The target is an Apple domain-containing protein from Dreissena polymorpha.

Target sequence: MVSMFIRSGVLALLCMAHAATQEQFVFKHVIALSGFRCDASAKSVGVVRSKLMCAGACKRDVGCKAFFHDVTSGECFTYGTVPTSIAGCSVRHGAFFKKPG

Starting nanobody, numbered sequentially along the chain: QVQLQESGGGLVQPGGSLRLSCAASGRTSNLLFIGWFRQAPGKGREFVASIKRSDGSPDYTDSVKGRFTISRDNAKNTMYLQMNNLKPEDTATYYCARHSYVYTGGGPTPVFHWGQGTQVTVSS

Folding the sequences together gives this model.
Amino acid sequence: MVSMFIRSGVLALLCMAHAATQEQFVFKHVIALSGFRCDASAKSVGVVRSKLMCAGACKRDVGCKAFFHDVTSGECFTYGTVPTSIAGCSVRHGAFFKKPG
Amino acid sequence: QVQLQESGGGLVQPGGSLRLSCAASGRTSNLLFIGWFRQAPGKGREFVASIKRSDGSPDYTDSVKGRFTISRDNAKNTMYLQMNNLKPEDTATYYCARHSYVYTGGGPTPVFHWGQGTQVTVSS
Repeated sequence: MVSMFIRSGVLALLCMAHAATQEQFVFKHVIALSGFRCDASAKSVGVVRSKLMCAGACKRDVGCKAFFHDVTSGECFTYGTVPTSIAGCSVRHGAFFKKPG
Repeated sequence: QVQLQESGGGLVQPGGSLRLSCAASGRTSNLLFIGWFRQAPGKGREFVASIKRSDGSPDYTDSVKGRFTISRDNAKNTMYLQMNNLKPEDTATYYCARHSYVYTGGGPTPVFHWGQGTQVTVSS
């Protein structure tokens, strides 16, 4: 009797779909620009503790479209325009992110 | 494992020309571009020229536009940098590079593969 209550599949699956809805990362990783600190249009915000703090600086700057966080120096750079090439960029250890859209 | 081997560096007078070659071997997944970087004494490694994998378009740093030409021979898996009208400011170690990415648990991560470098010296 009890055993027939277990419908395989139905139970296990559900829980997973639920987790996908919230708390997504607001900025999009720009892989082609990652590893580069681009000098044109760069605005130094100073040293911050994490890429999340650098993202916050970009959010607070009305004109900001993108940011780069240098993981070696901790320096945060924000951009009013997203670079379209790596010309004029320096090789740095860090990742480049942009606002969606 | 990707291996990159540069050749063609040397000593030239201002106004002279050199052609650098970069032969690549090994497999590269998720390639973004191939290119040339240079490093002068006491300075960081700087972008010179690249070819995007996606559409084959070239790109150059401003100081070399009109003087340098990047090209590739896909059959030989070789990239070239033709350097004309060389100036003392072009003196540096030139590195061939491949920019790609790999997936780690946290998403895509950039990866660079570098050659050992070839010296270009422009001196009167």

All structures and binding changes here are computed predictions, not measurements.

Is H99S + F112L predicted to favour or disfavour binding? It disfavours it. In the starting nanobody's CDR3, His99 lies against the target's Ala32 and Phe36 and hydrogen-bonds to the Ser34 backbone, while Phe112 covers target Gly35 and Phe36. With both rings removed, the candidate cannot be placed reliably, and neither mutation can be blamed alone. The starting sequence remains the working design.

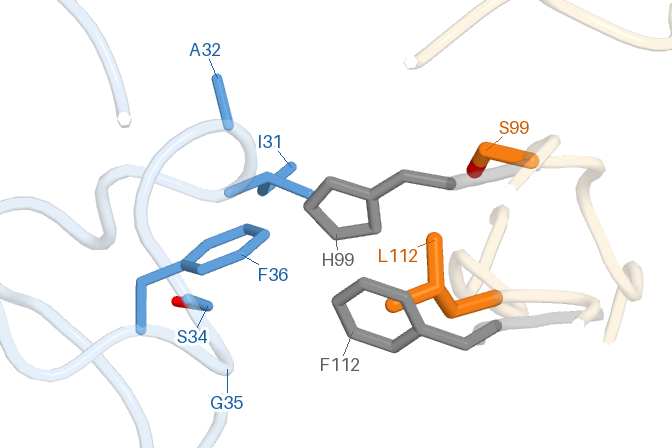
H99S + F112L laid onto the earlier pose near target Ala32, Ser34, Gly35 and Phe36, with old side chains gray, new ones orange and target residues blue. Throughout, dashed lines are the polar contacts of just the one model drawn; the text follows the consensus of the predictions, so the two can differ.

Does F112M retain, exceed or fall short of the working design's predicted binding? It roughly retains it. Methionine keeps the contact with target Phe36 but loses Gly35, suggesting that a flexible hydrophobic chain can do much of the ring's job. Phe112 stays.

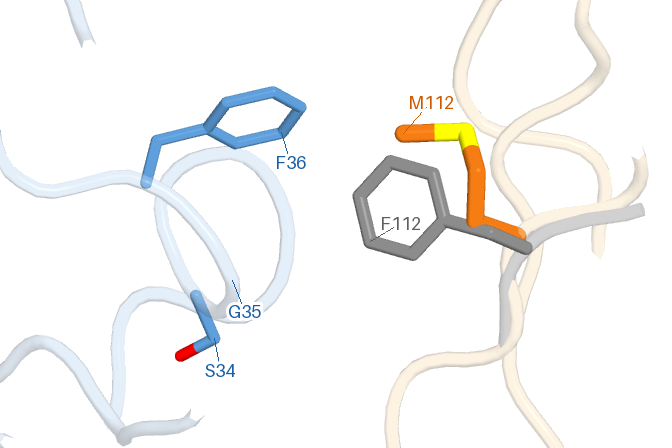
F112M beside target Ser34, Gly35 and Phe36.

Would H99W + G107D be a gain or a loss for modelled binding? A gain, and both are kept. In CDR3, Gly107 has no lasting contact, whereas Asp107 forms a salt bridge with target Lys51, hydrogen-bonds to His29 and touches Ala95. Trp99 trades the histidine's contacts for target Ile86.

The pose also moves. The binder's Tyr101 now meets target Ala32 and hydrogen-bonds to the backbone there and at Ser34, while Leu32 and Phe33 of CDR1 lose their contacts. A carboxylate suits a lysine and histidine pair, but the credit cannot be divided between the mutations.

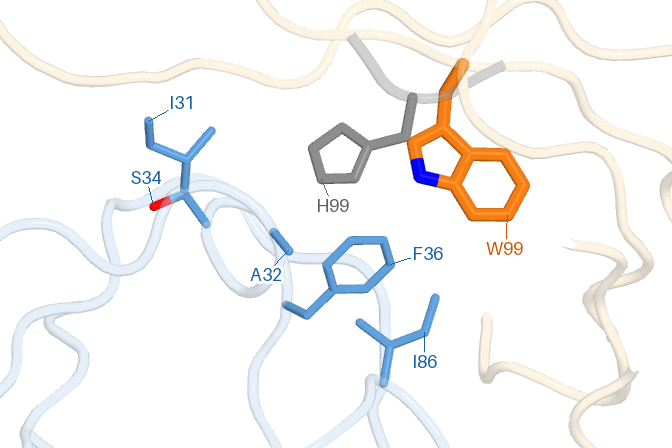
H99W among target Ile31, Ala32, Ser34, Phe36 and Ile86.

Is W99H + D107Y expected to enhance or reduce affinity? To reduce it, so neither is kept. Tyr107 holds none of the aspartate's contacts with target His29, Lys51 and Ala95, and His99 touches Ala32 instead of Ile86. The pose shifts, restoring the binder's Phe33 to target Phe36 and Ile86 but costing Tyr101 its backbone hydrogen bonds. Losing these polar links plausibly outweighs the recovered packing.

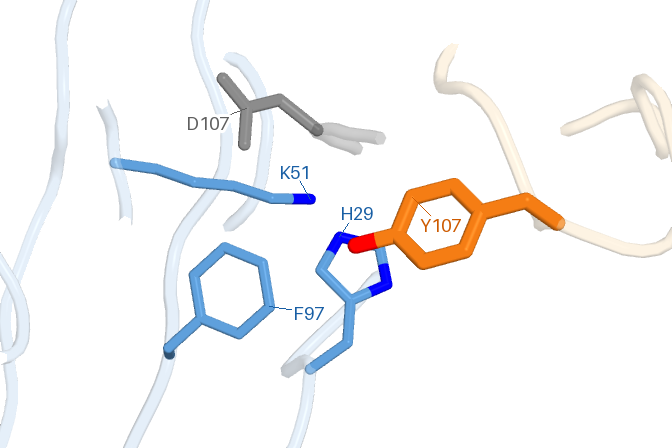
D107Y near target His29, Lys51 and Phe97, with the old binder laid onto the new pose.

Does Y101W favour or disfavour binding in the prediction? It favours it, and Trp101 joins the working design. Both CDR3 side chains lie against target Ile31, Ala32 and Ser34. Tyrosine hydrogen-bonds to the backbone of Ala32 and Ser34, tryptophan to that of Ile31 and Ser34. The broader indole may cover this patch better while still offering a hydrogen-bond donor.

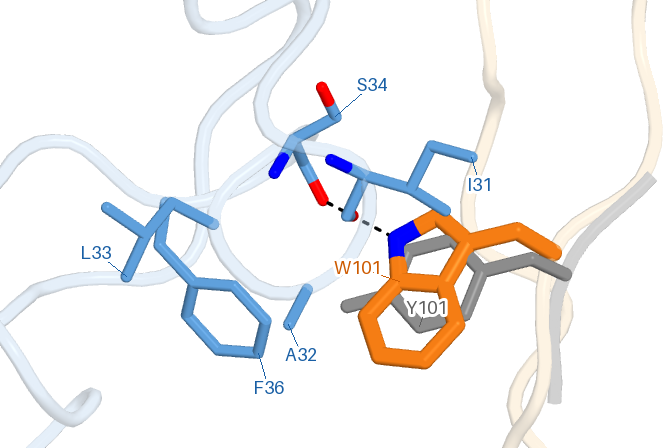
Y101W beside target Ile31, Ala32, Ser34 and Phe36.

Does Y103F match, exceed or fall short of the working design's computed binding? It about matches it. Either ring at this CDR3 position rests on target Ile31, so the hydroxyl seems to add little. Tyr103 stays.

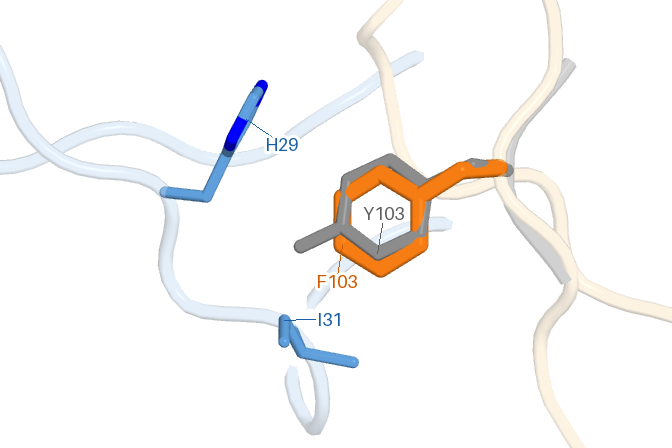
Y103F near target His29 and Ile31.

Would D59P + P110V be a predicted gain or loss? A large loss, and the pair is dropped. Asp59 in CDR2 hydrogen-bonds to target Ser85, and Pro110 in CDR3 sits against target Ser34 and Gly35. The candidate has no dependable pose. Proline cannot supply the aspartate's bond, and valine may fit poorly so near the target backbone, but either could be responsible.

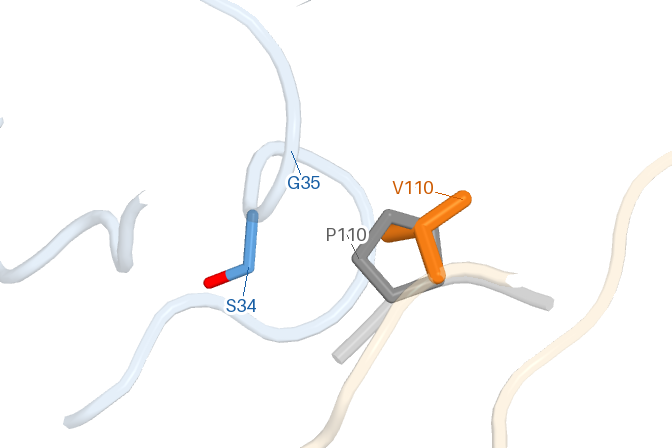
P110V beside target Ser34 and Gly35.

Is D59N expected to raise or lower affinity? To lower it sharply, so Asp59 stays. The hydrogen bond to target Ser85 gives way to a glancing contact. Since asparagine is almost the same size, the likely difference is that a charged carboxylate accepts the serine's hydrogen bond more strongly than a neutral amide.

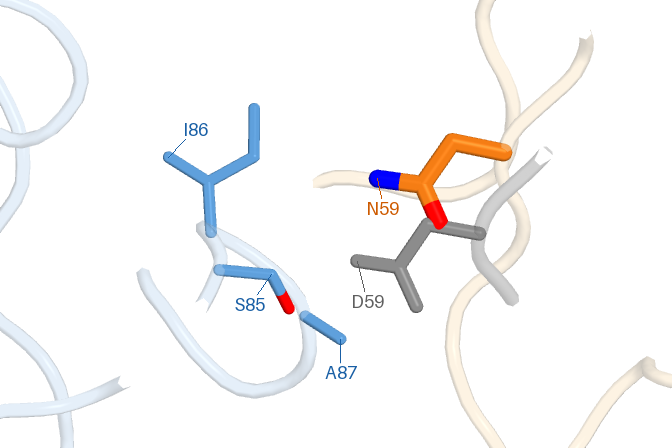
D59N near target Ser85, Ile86 and Ala87.

Is W101Y + D107Y predicted to help or hinder binding? It hinders it greatly and is set aside. The candidate gives up both the indole on target Ile31, Ala32 and Ser34 and the carboxylate at His29 and Lys51, and no trustworthy pose emerges. Tyr101 supports a pose in earlier designs with Asp107, which casts suspicion on position 107, though both mutations probably cost something.

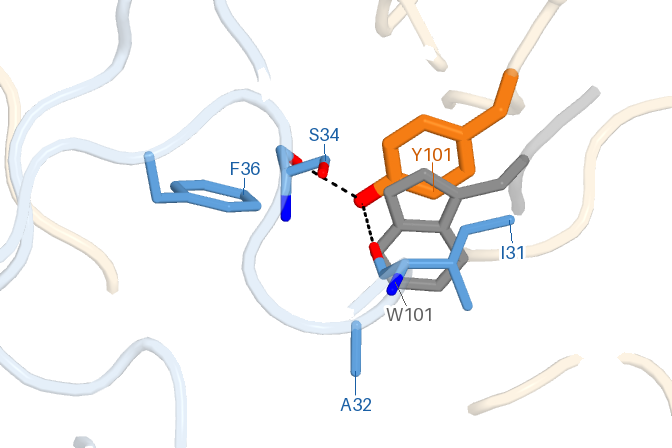
W101Y near target Ile31, Ala32, Ser34 and Phe36.

Does P110I retain, exceed or fall short of the working design's modelled binding? It falls far short, and Pro110 stays. Proline nestles against target Ser34 and Gly35, whereas the isoleucine candidate cannot be positioned with confidence. As with valine, a branched side chain may crowd this spot or distort the loop.

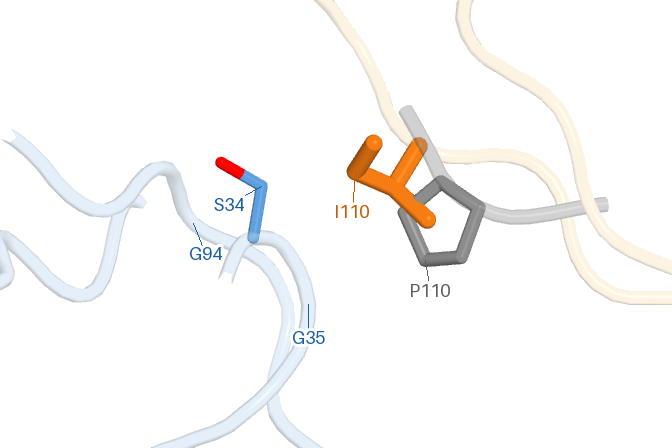
P110I near target Ser34, Gly35 and Gly94.

Would L31I + T104R be a gain or a loss for computed binding? A gain, and both are carried forward. Neither the binder's position 31 in CDR1 nor its position 104 in CDR3 touches the target consistently, before or after. The contacts therefore explain neither the result nor which mutation matters.

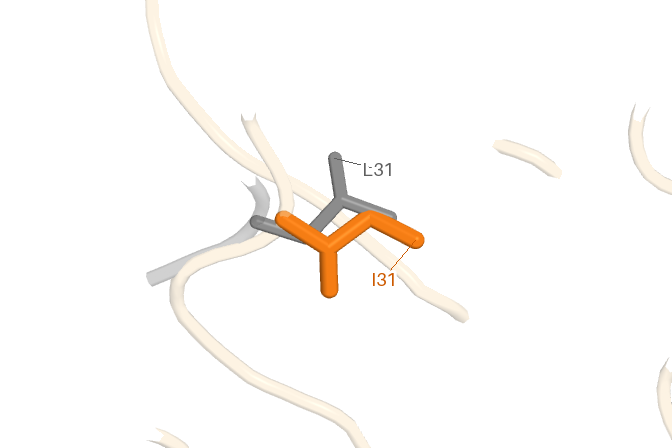
The binder's L31I, with no target residue close enough to be drawn.

Is P108A + F112L expected to strengthen or weaken binding? To weaken it greatly, so both are discarded. In the working design, Pro108 in CDR3 fits against target His29, Ile31 and Ser34, and Phe112 now spans target Phe36 and Val91. The candidate's placement is uncertain. Both replacements offer less surface, and alanine may also loosen the loop beside Asp107, but their effects cannot be separated.

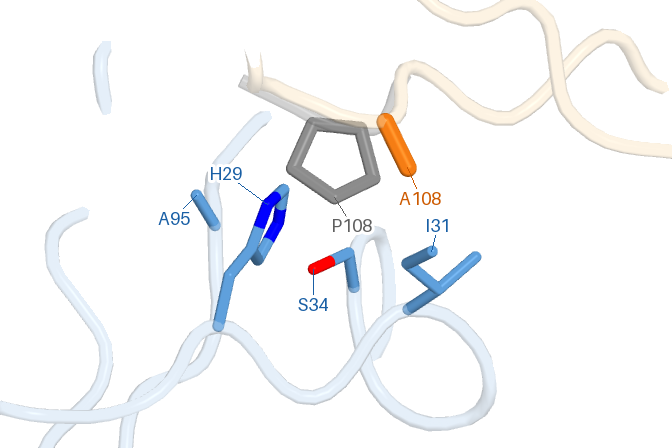
P108A among target His29, Ile31, Ser34 and Ala95.

Does W101Y + D107G favour or disfavour predicted binding? It strongly disfavours it, and the working design stands. Restoring these starting residues removes the indole from target Ile31 and Ala32 and the salt bridge to Lys51, leaving no reliable pose. With glycine faring like tyrosine at 107, the missing carboxylate is a likelier cause than added bulk, although Trp101 is lost both times too.

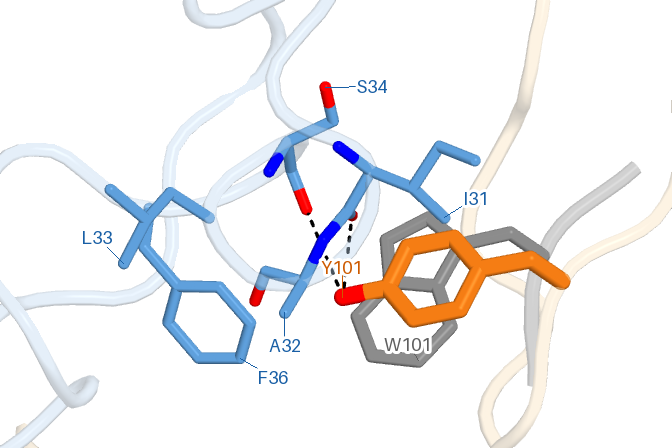
W101Y beside target Ile31, Ala32, Ser34 and Phe36.

Does D59Y + P108T equal, exceed or fall short of the working design's predicted binding? It falls far short and is not kept. It replaces the carboxylate bonded to target Ser85 and the proline against His29, Ile31 and Ser34, and the complex cannot be modelled confidently. Given the asparagine result, losing Asp59 might suffice, so threonine's own effect is unclear.

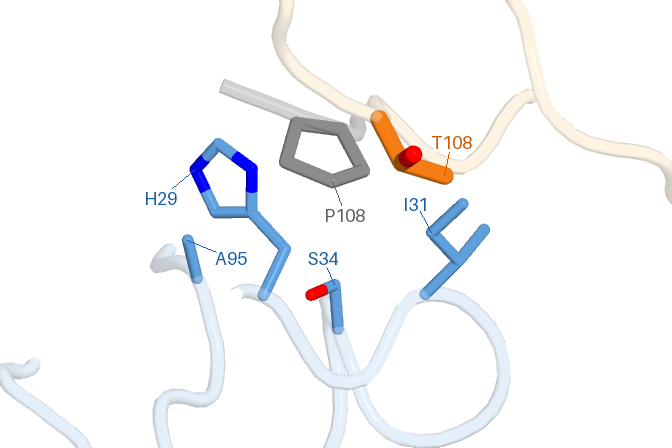
P108T laid onto the earlier pose near target His29, Ile31, Ser34 and Ala95.

Would P110A + F112D be a modelled gain or loss? A large loss, and the pair is dropped. Alanine shrinks the residue facing target Ser34 and Gly35, while aspartate replaces the ring on Phe36 and Val91. No convincing pose results. A charge would be costly against that hydrophobic patch, though this candidate alone cannot assign the blame.

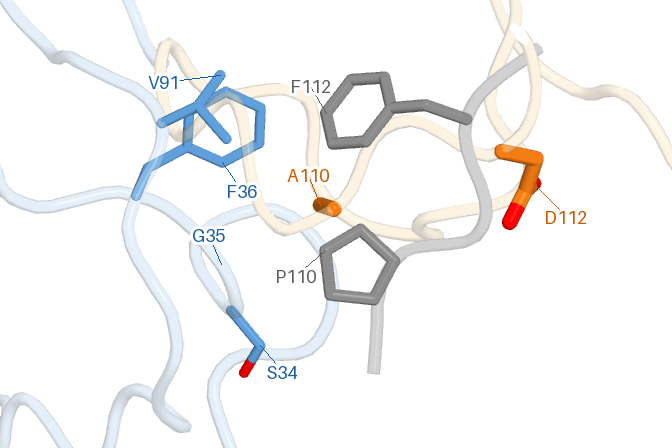
P110A + F112D laid onto the earlier pose near target Ser34, Gly35, Phe36 and Val91.

Is P110A alone expected to enhance or reduce affinity? To enhance it, and it is kept. Alanine only grazes target Ser34 and Gly35, but the binder's Trp101 regains packing against Ser34, which had lapsed in the working design. A small residue may let the loop settle where branched ones cannot. This also points to F112D as the source of the previous loss.

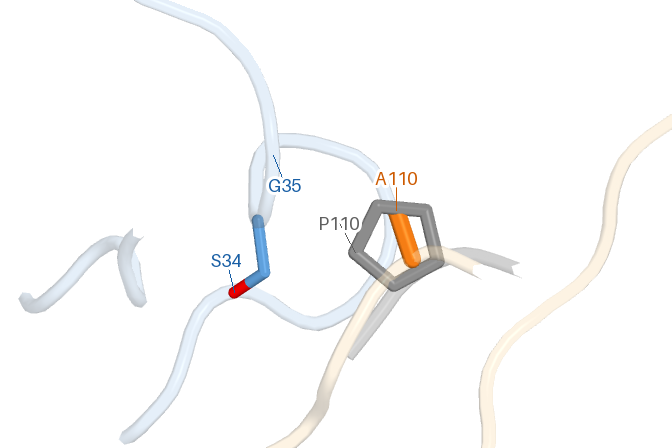
P110A beside target Ser34 and Gly35.

The best design overall carries L31I + H99W + Y101W + T104R + G107D + P110A. It is predicted to bind far better than the starting nanobody, with a confidently modelled interface.

Final sequence: QVQLQESGGGLVQPGGSLRLSCAASGRTSNILFIGWFRQAPGKGREFVASIKRSDGSPDYTDSVKGRFTISRDNAKNTMYLQMNNLKPEDTATYYCARWSWVYRGGDPTAVFHWGQGTQVTVSS

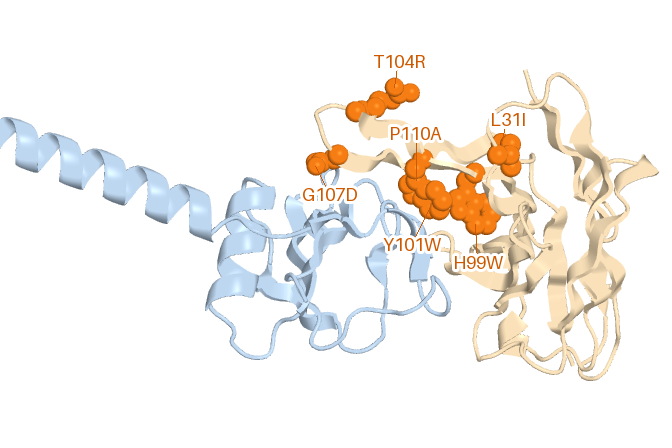
The final complex, with the target pale blue, the binder pale orange and side chains that differ from the start as orange spheres.

What does this target want from a binder? The predictions favour an acidic residue at each of two sites: the binder's Asp59 for target Ser85, and Asp107 for target His29 and Lys51, though 107 is never changed alone. Target Ile31 to Ser34 takes a broad ring that can bond to backbone, with Trp101 preferred to tyrosine. The binder's Pro108 lies alongside, and either tyrosine or phenylalanine serves at 103.

Target Phe36 and Val91 call for hydrophobic cover, supplied by the binder's Trp99, Phe112 and framework Phe37 and Trp114. Framework Arg45 and Phe47, also untested, pair backbone to backbone with target Val91 and Cys89, while Thr61 bonds to the Gly88 backbone and Phe47 covers Ile86 and Ala87. Opposite target Ser34 and Gly35, binder position 110 does best small.

The predictions argue against neutralising Asp59, putting a branched side chain at 110 or placing a charge at 112. Less certainly, since the evidence comes from paired mutations, they also discourage replacing Asp107 or Pro108, or using leucine at 112.